Mutating a minibinder against a Pogona vitticeps prostaglandin-H2 D-isomerase-like protein

Target sequence: MMGVPWEGALAGLCLLRFAAAFITQPDFAPERFYGTWYTVGTALDSGYVTNEHLYRVTVEAGEKGSLIFRSPVAEQNCKMADVKLTLTEKVGKYQRIVSGKPTTFTVVETDYISFAIMGTESKDLRVLHLYTRAPEIPKDIREKFKELVRCAQFPTDSVMFHNTEGECPLN

Starting binder sequence: EKLDEKVEDVAEQVADIFFGGLDPSDYIVEIEVELLKESSDDDYIDVTFRFYTKNGNDLEVVLKLPLDN

Predicted complex (target, then binder):
Amino acid sequence: MMGVPWEGALAGLCLLRFAAAFITQPDFAPERFYGTWYTVGTALDSGYVTNEHLYRVTVEAGEKGSLIFRSPVAEQNCKMADVKLTLTEKVGKYQRIVSGKPTTFTVVETDYISFAIMGTESKDLRVLHLYTRAPEIPKDIREKFKELVRCAQFPTDSVMFHNTEGECPLN
Amino acid sequence: EKLDEKVEDVAEQVADIFFGGLDPSDYIVEIEVELLKESSDDDYIDVTFRFYTKNGNDLEVVLKLPLDN
């Protein structure tokens, strides 16, 4: 029953993991994911973004296993705005539907205490975001994000790290 | 899908991802689109989207989009 070359199978699993869709880490525990995160990195599958700022988001439990993301909005004098992400049939996968068009959000990998990597997918775009519990990015977490982006076969030059605050205070 | 419609659809997806949960009509003033027209590669076009906001929190996204012939 066992006879496949193990090294080749593991490399292929990395590529297959991201070939069609993001996959949630095993045994994702939503209650450990709540709280404050800083959005410190971005990568796109088909390009890159500029001018995105470091900002704070607070994740809270919503009804029926949903998540609520609360963040300040500069255009509204930094008043908090809520984004609700509805739980899908798969643990750690959420969605938001706007004008009948779904966008999915996947918690790809997190240690709950220092970092989280979020995958966002729409019809034509896949985005990886790096969240951290503090506004500074430890070197090992920076390298982990780059490696995951490479494993997902995103362009390596699409990775941007954000260290400039926007108009809203971080706290 | 014609190029115009694809570009508009992609702009909406970008806005939802990067400004999601907020009504874009409340704070996006203008979306500028720039196409790179000189290319020997008929499979893709480079598109720059610039989202201008009321408070100057502008966003620029550069994408390589596949073309249908």
């Amino acid at each position: 029953m066992m006879g496949v070359p193990w090294e080749g199978a593991l490399a292929g699993l990395c590529l297959l993991r991201f070939a069609a869709a993001f996959i949630t880490q095993p045994d994702f525990a939503p209650e450990r994911f709540y709280g404050t995160w800083y959005t410190v990195g971005t990568a796109l599958d088909s390009g890159y973004v500029t001018n995105e700022h470091l900002y704070r988001v607070t994740v809270e439990a919503g009804e029926k296993g949903s998540l609520i993301f609360r963040s300040p909005v500069a255009e509204q004098n930094c008043k908090m705005a809520d984004v609700k992400l509805t739980l899908t049939e798969k643990v750690g996968k959420y969605q938001r539907i706007v004008s009948g068009k779904p966008t999915t959000f996947t918690v790809v990998e997190t240690d709950y205490i220092s970092f989280a990597i979020m995958g966002t997918e729409s019809k034509d775009l896949r985005v990886l975001h790096l969240y951290t519990r503090a506004p500074e990015i430890p070197k090992d977490i920076r390298e982990k994000f780059k490696e995951l982006v490479r494993c997902a076969q995103f362009p390596t030059d699409s990775v941007m790290f954000h260290n400039t605050e926007g108009e809203c205070p971080l706290n | 899908e014609k190029l115009d419609e694809k570009v508009e659809d992609v702009a909406e997806q970008v806005a939802d991802i990067f400004f999601g949960g907020l009504d874009p009509s409340d704070y996006i003033v203008e979306i500028e689109v720039e196409l790179l027209k000189e290319s020997s590669d008929d499979d893709y076009i480079d598109v720059t989207f610039r989202f201008y906001t009321k408070n100057g929190n502008d966003l620029e996204v550069v994408l390589k989009l596949p073309l249908d012939n």

The 69-residue binder meets the target in two main places. Its first helix lies against target K101, T120, S122 to L125, and V127, while its third strand pairs with the target backbone at S46, Y48 and T50. Nearby binder residues touch target V73 and E75.

All structures here come from models, and all effects on binding are predicted from them, not measured. Each variant is compared with the parent sequence, the best design so far. Mutations always refer to the binder.

1. What do D16N, F18M, T53I and N57H do together? Helix residues D16 and F18 contact target R96/T103 and T42 respectively, while T53 hydrogen-bonds to target E75 and N57 grazes it. Predicted affinity is about the same, so the parent stays. N16 and M18 now touch target V98 and V49, I53 rests on E75, and H57 has no steady partner. The lost polar bonds seem dispensable or offset by packing.

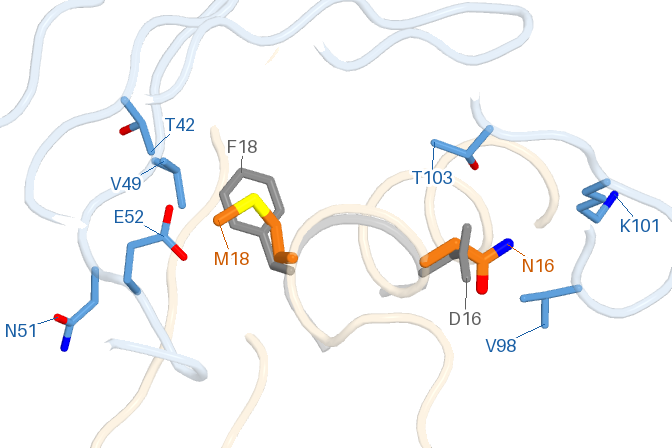
F18M and D16N near target T42, V49 and V98, with old side chains gray, new ones orange and target residues blue. Each close-up shows one of several predicted models, with close polar atoms joined by dashes; the description keeps to bonds found in a majority of the models.

2. How does the binder take E12A, N55L, V62Y and K64R? E12 forms a salt bridge with target K101, N55 touches target E75, and V62 and K64 pair with the target strand. The modelled interface holds level, and nothing is kept. A12 loses its bridge and L55 makes little contact, but Y62 and R64 preserve the pairing, presumably because it uses backbone atoms.

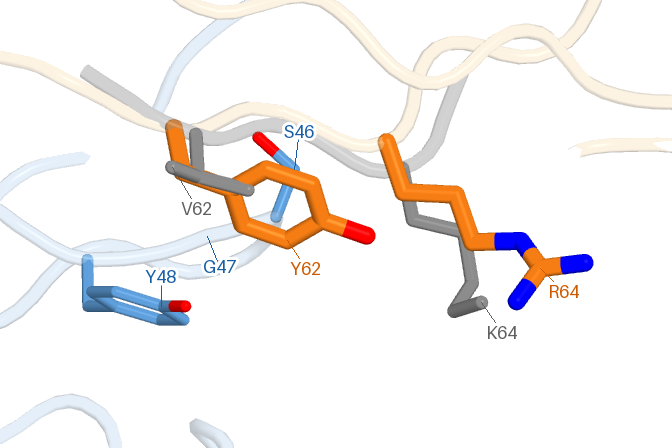
V62Y and K64R beside target S46, G47 and Y48.

3. What follows from G21N, L36T, N55A and D58K? Only N55, against target E75, has a substantial contact. Predicted affinity hardly moves, leaving the parent in place. A55 still touches E75, suggesting that a methyl group suffices there, and the other three remain peripheral.

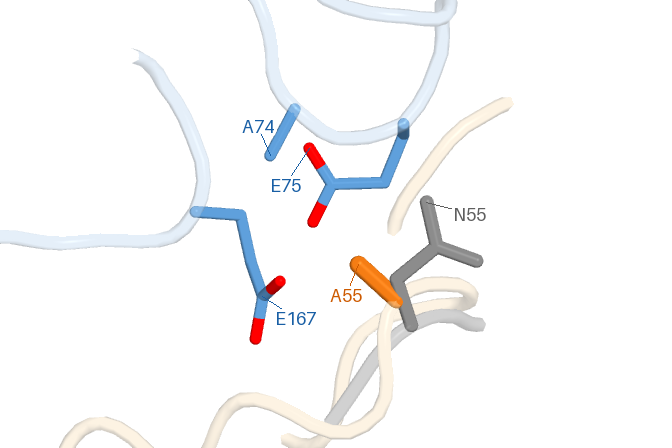
N55A near target A74 and E75.

4. What about D9Q, D16I, G21L and L59Y? D9 bridges target K101 and K123, D16 bridges target R96, loop residue G21 makes little contact, and L59 packs against target V49. Predicted affinity is much lower. Q9 and I16 give up their salt bridges, L21 reaches target F69, F105 and H129, and binder L63 leaves target L125. Added hydrophobic contact apparently cannot offset the lost charge pairs or altered fit.

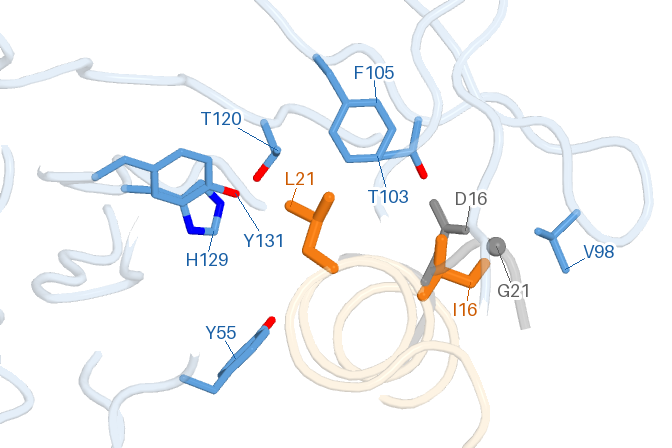
G21L and D16I near target V98, F105 and H129, with the old binder laid onto the new pose.

5. Where do D9E, V14T, N55L and E60F lead? D9 spans two target lysines, V14 brushes target L125, N55 touches target E75, and E60 pairs with target T50. The modelled interface deteriorates. F60 retains the pairing and L55 finds target V73, but E9 bridges only K123. The longer acid may fit the lysine pair poorly, though no mutation is isolated.

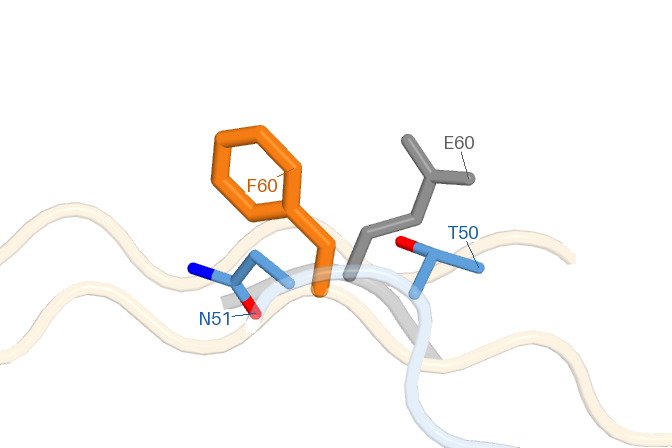
E60F beside target T50 and N51.

6. What happens with Q13Y, F18N, T53D and E60R? Helix residue Q13 hydrogen-bonds to the target's S122 to D124 loop, while F18, T53 and E60 contact target T42, E75 and T50 respectively. The combination is predicted to impair binding severely. No reliable pose emerges, so contacts cannot explain it. Losing glutamine's bonds and placing an acid near target E75 are plausible causes.

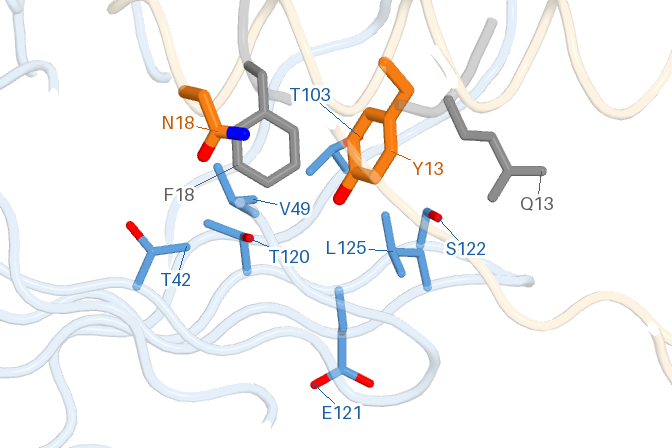
Q13Y and F18N with target T42, V49 and S122.

7. How do E1W, D9E, Q13Y and L22W fare? E1 has no steady partner, D9 and Q13 hold the target's K123 region, and L22 touches target V73. Predicted affinity is lower. Neither tryptophan finds a lasting contact, E9 again misses target K101, and Y13 lies against the loop without hydrogen bonds. Packing seems a poor substitute for glutamine's amide, which both donates and accepts.

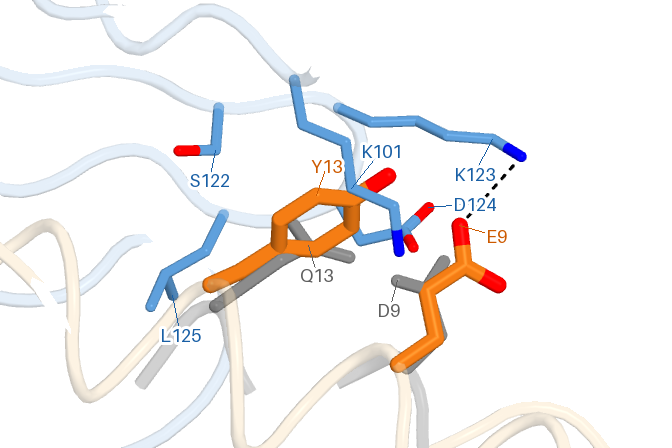
Q13Y and D9E near target K101, K123 and D124.

8. What is the effect of K6V, D16Y, L22I and E60D? K6 grazes target D124, while D16, L22 and E60 contact target R96, V73 and T50 respectively. These mutations are predicted to impair binding. D60 stays paired, but V6 and I22 make little or no contact, and Y16 trades its bridge for target V98. Variant 1 tolerated that trade, so the cause is unclear.

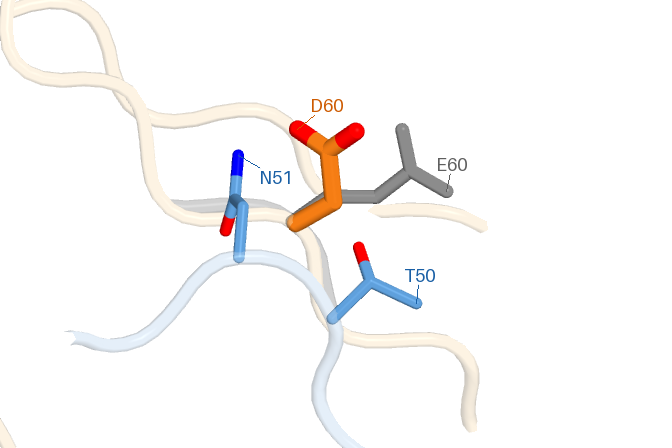
E60D beside target T50 and N51.

9. What comes of G21D, Y52T, N57R and V62Y? G21 and N57 only skim the target, Y52 has no steady contact, and V62 pairs with target Y48. Predicted affinity is essentially unchanged, and the parent stands. Yet D21 bridges target R96, and R57 bridges target E52 and hydrogen-bonds to target Y55. New charge pairs may merely repay the cost of shedding water.

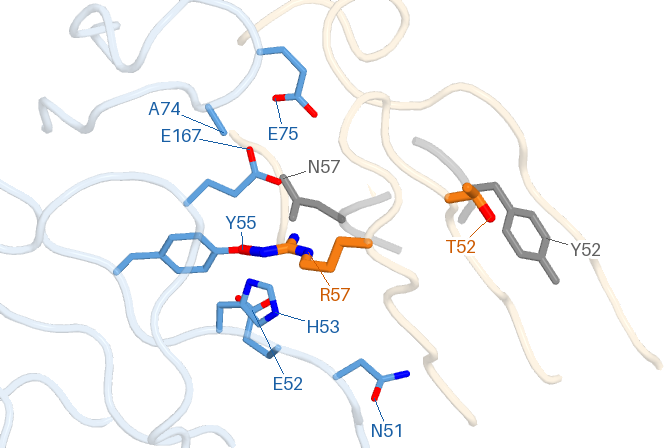
N57R and Y52T near target E52, H53 and Y55.

10. What about D43E, D46N, N57R and L63I? The two second-strand aspartates have no steady contacts, N57 grazes target E75, and L63 packs against target L125. The modelled interface improves, and all four enter the parent sequence. I63 keeps that packing, R57 rests on target Y55, and binder F18 gains target V127. Isoleucine's preference for strands may help, but credit cannot be assigned, and N57R also appeared in a neutral variant.

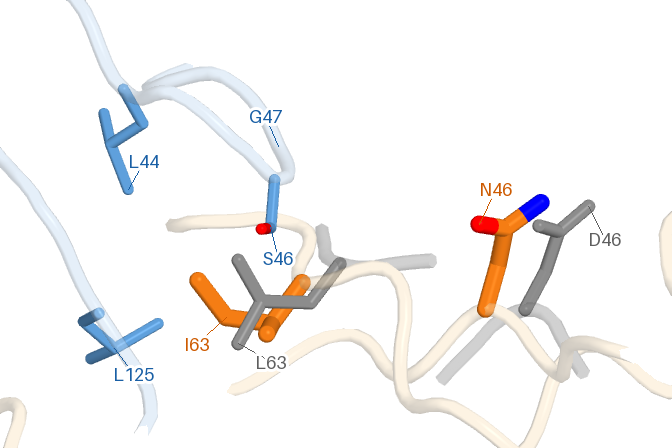
L63I and D46N near target L44, S46 and L125.

11. How do G20P, L22M, N55A and D58K affect this parent? N55 now touches target V73, and the others have only glancing contacts. Predicted affinity is higher, so all four are carried forward. P20 packs against target V83, while A55 fits against target A74 and E75 and forms a backbone hydrogen bond to E75. M22 and K58 remain marginal. N55A and D58K were in neutral variant 3, so the gain may come from proline stiffening its loop, from M22, or from the new background.

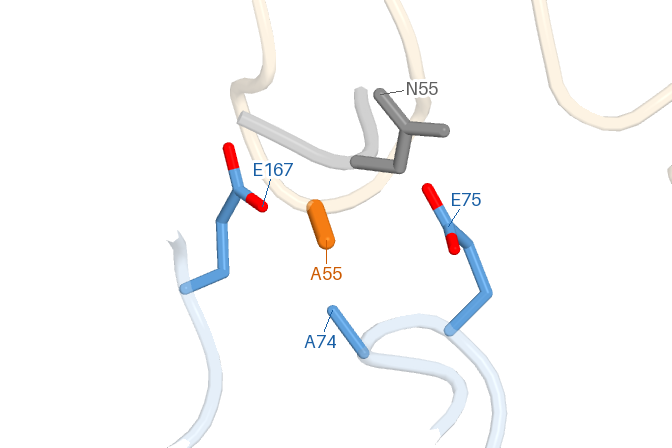
N55A near target A74 and E75, with the old binder laid onto the new pose.

12. What do E12W, D16I, K54T and V61Y bring? E12 bridges target K101, V61 packs against target V49, and D16 and K54 only brush the target. The modelled interface deteriorates. W12 has no steady partner, and although Y61 hydrogen-bonds to target E52, binder R57 loses its bridge to that residue. The larger ring may disturb the strand's fit.

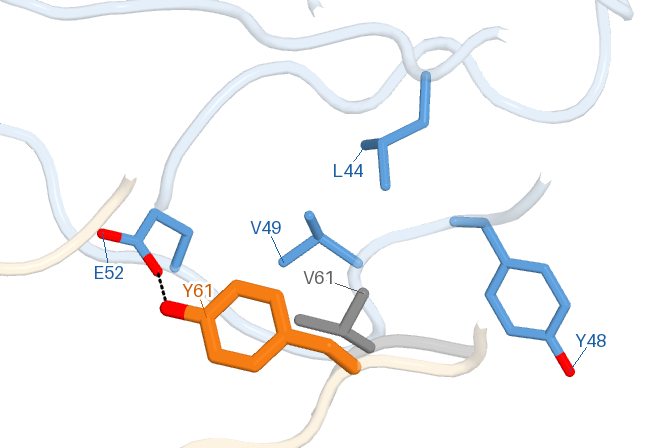
V61Y near target V49 and E52.

13. How does the helix respond to E12S, Q13R, V14T and I17R? E12 and Q13 bind target K101 and the S122 loop, V14 grazes target L125, and I17 packs against target T120, L125 and V127. Predicted affinity is far lower. R13 bridges target D124 but sits near positive K101, R17 brings charge to a largely hydrophobic patch, and binder D9 loses target K123. Both arginines probably suit their surroundings poorly.

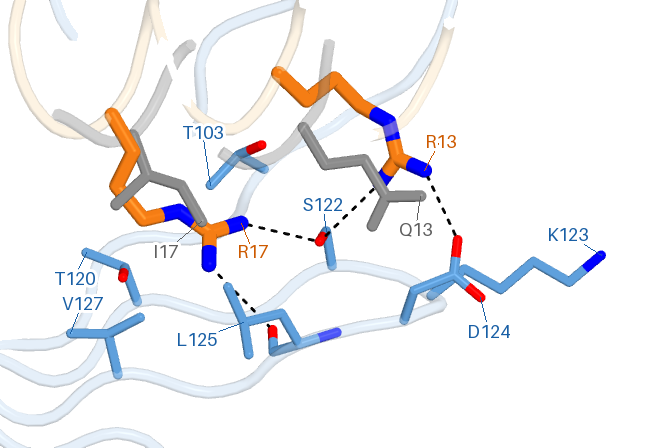
I17R and Q13R near target S122, D124, L125 and V127.

14. What results from K6N, G56A, E60R and K64T? In this parent K6 bridges target D124, G56 skims target E167, and E60 and K64 pair with the target strand. The changes are predicted to impair binding. Pairing survives, but N6 and A56 have no steady contacts, and binder E1 loses its bridge to target K123. Weaker charge matching at the helix's start may contribute.

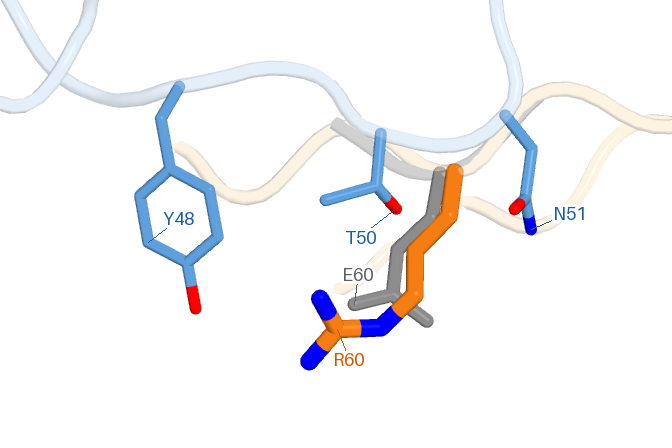
E60R beside target Y48, T50 and N51.

15. What about D9P, P20Y, G21W and D26Y? D9 bridges the target lysines, P20 and D26 touch target V83 and E75, and G21 grazes target R96. The modelled interface deteriorates sharply. W21 reaches target L85 and F105, but the other three lose most or all contact. Proline probably distorts the helix as well as removing its charge, and bulk at 21 may shift the binder.

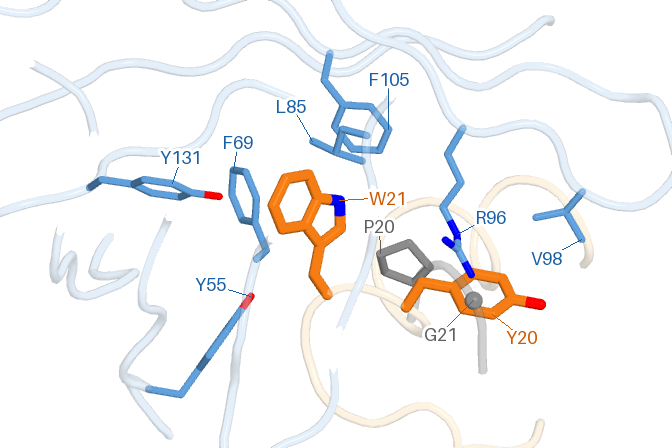
G21W and P20Y near target L85, R96 and F105, with the old binder laid onto the new pose.

16. How do I17Y, K54Y, E60D and V62I compare? I17 sits on the target's L125 patch, K54 brushes target E75, and E60 and V62 pair with the target strand. Predicted affinity is lower. Pairing persists and Y17 adds hydrogen bonds to target S122 and L125, but binder Q13 loses packing against target K123. Tyrosine may crowd this corner.

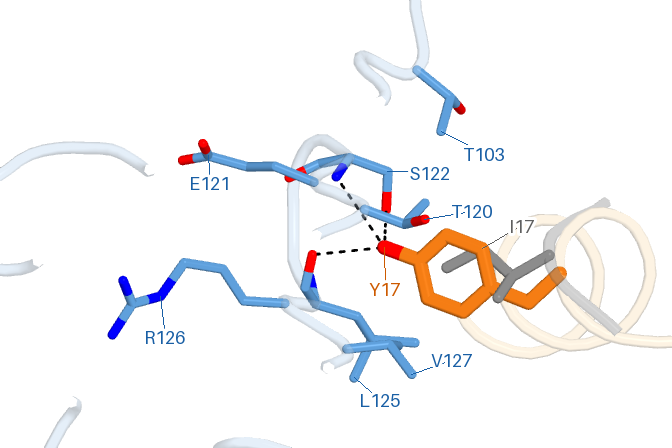
I17Y near target T120, S122, L125 and V127.

17. What happens with E1Q, Q13W, T53H and V62W? E1 bridges target K123, Q13 and T53 hydrogen-bond to the target's S122 loop and E75 respectively, and V62 pairs with target Y48. This set is predicted to impair binding greatly. W62 stays paired, but Q1 and H53 lose their polar bonds, and W13 turns toward target T103 and V127. Binder D9 and E12 each lose a salt bridge, suggesting that the indole displaces the helix.

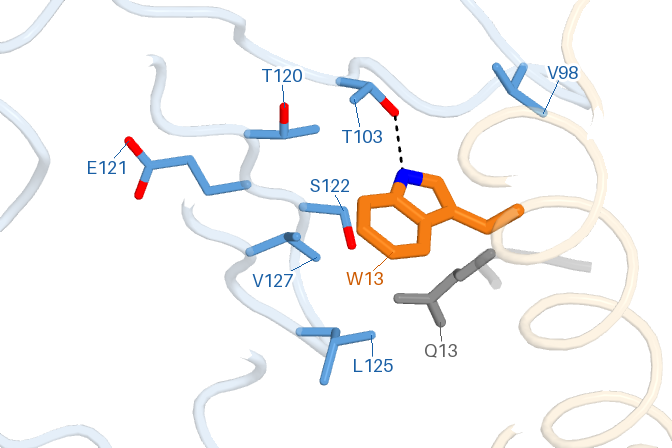
Q13W near target T103, T120, S122 and V127.

Variant 11 is the best design overall, with a confidently modelled interface and higher predicted affinity than the start. It carries G20P, L22M, D43E, D46N, N55A, N57R, D58K and L63I.

Final binder sequence: EKLDEKVEDVAEQVADIFFPGMDPSDYIVEIEVELLKESSDDEYINVTFRFYTKAGRKLEVVIKLPLDN

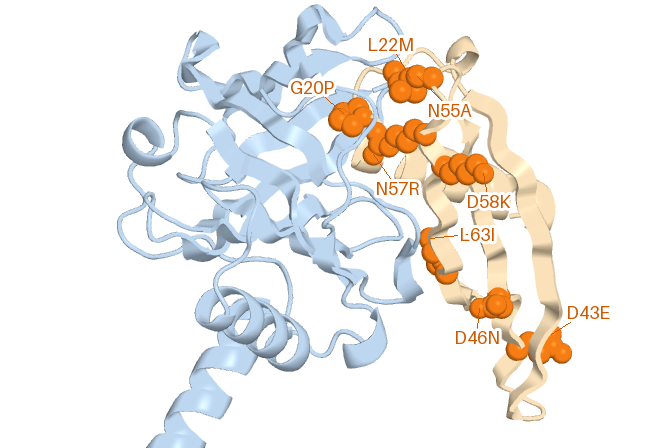
The final complex, with the target pale blue, the binder pale orange and side chains that differ from the start as orange spheres.

The predictions favor a helix with glutamine at 13 to hydrogen-bond to the target's S122 to D124 loop, aspartate at 9 for target K101 and K123, and a compact hydrophobic residue at 17 for target L125 and V127. Every variant altering these positions does worse, although always alongside other mutations.

They also favor backbone pairing through binder positions 60, 62 and 64, with V61 and I63 packing against target V49 and L125. Position 62 accepts tyrosine, whereas every variant replacing E60 falls behind for reasons the pairing does not explain. At the edges, the best model has proline at 20 against target V83, a small residue at 55 beside target E75, and arginine at 57 near target E52 and Y55. The predictions argue against aromatics or arginine at 13, arginine or tyrosine at 17, proline within the helix and large hydrophobic residues at 21, even when these add contacts.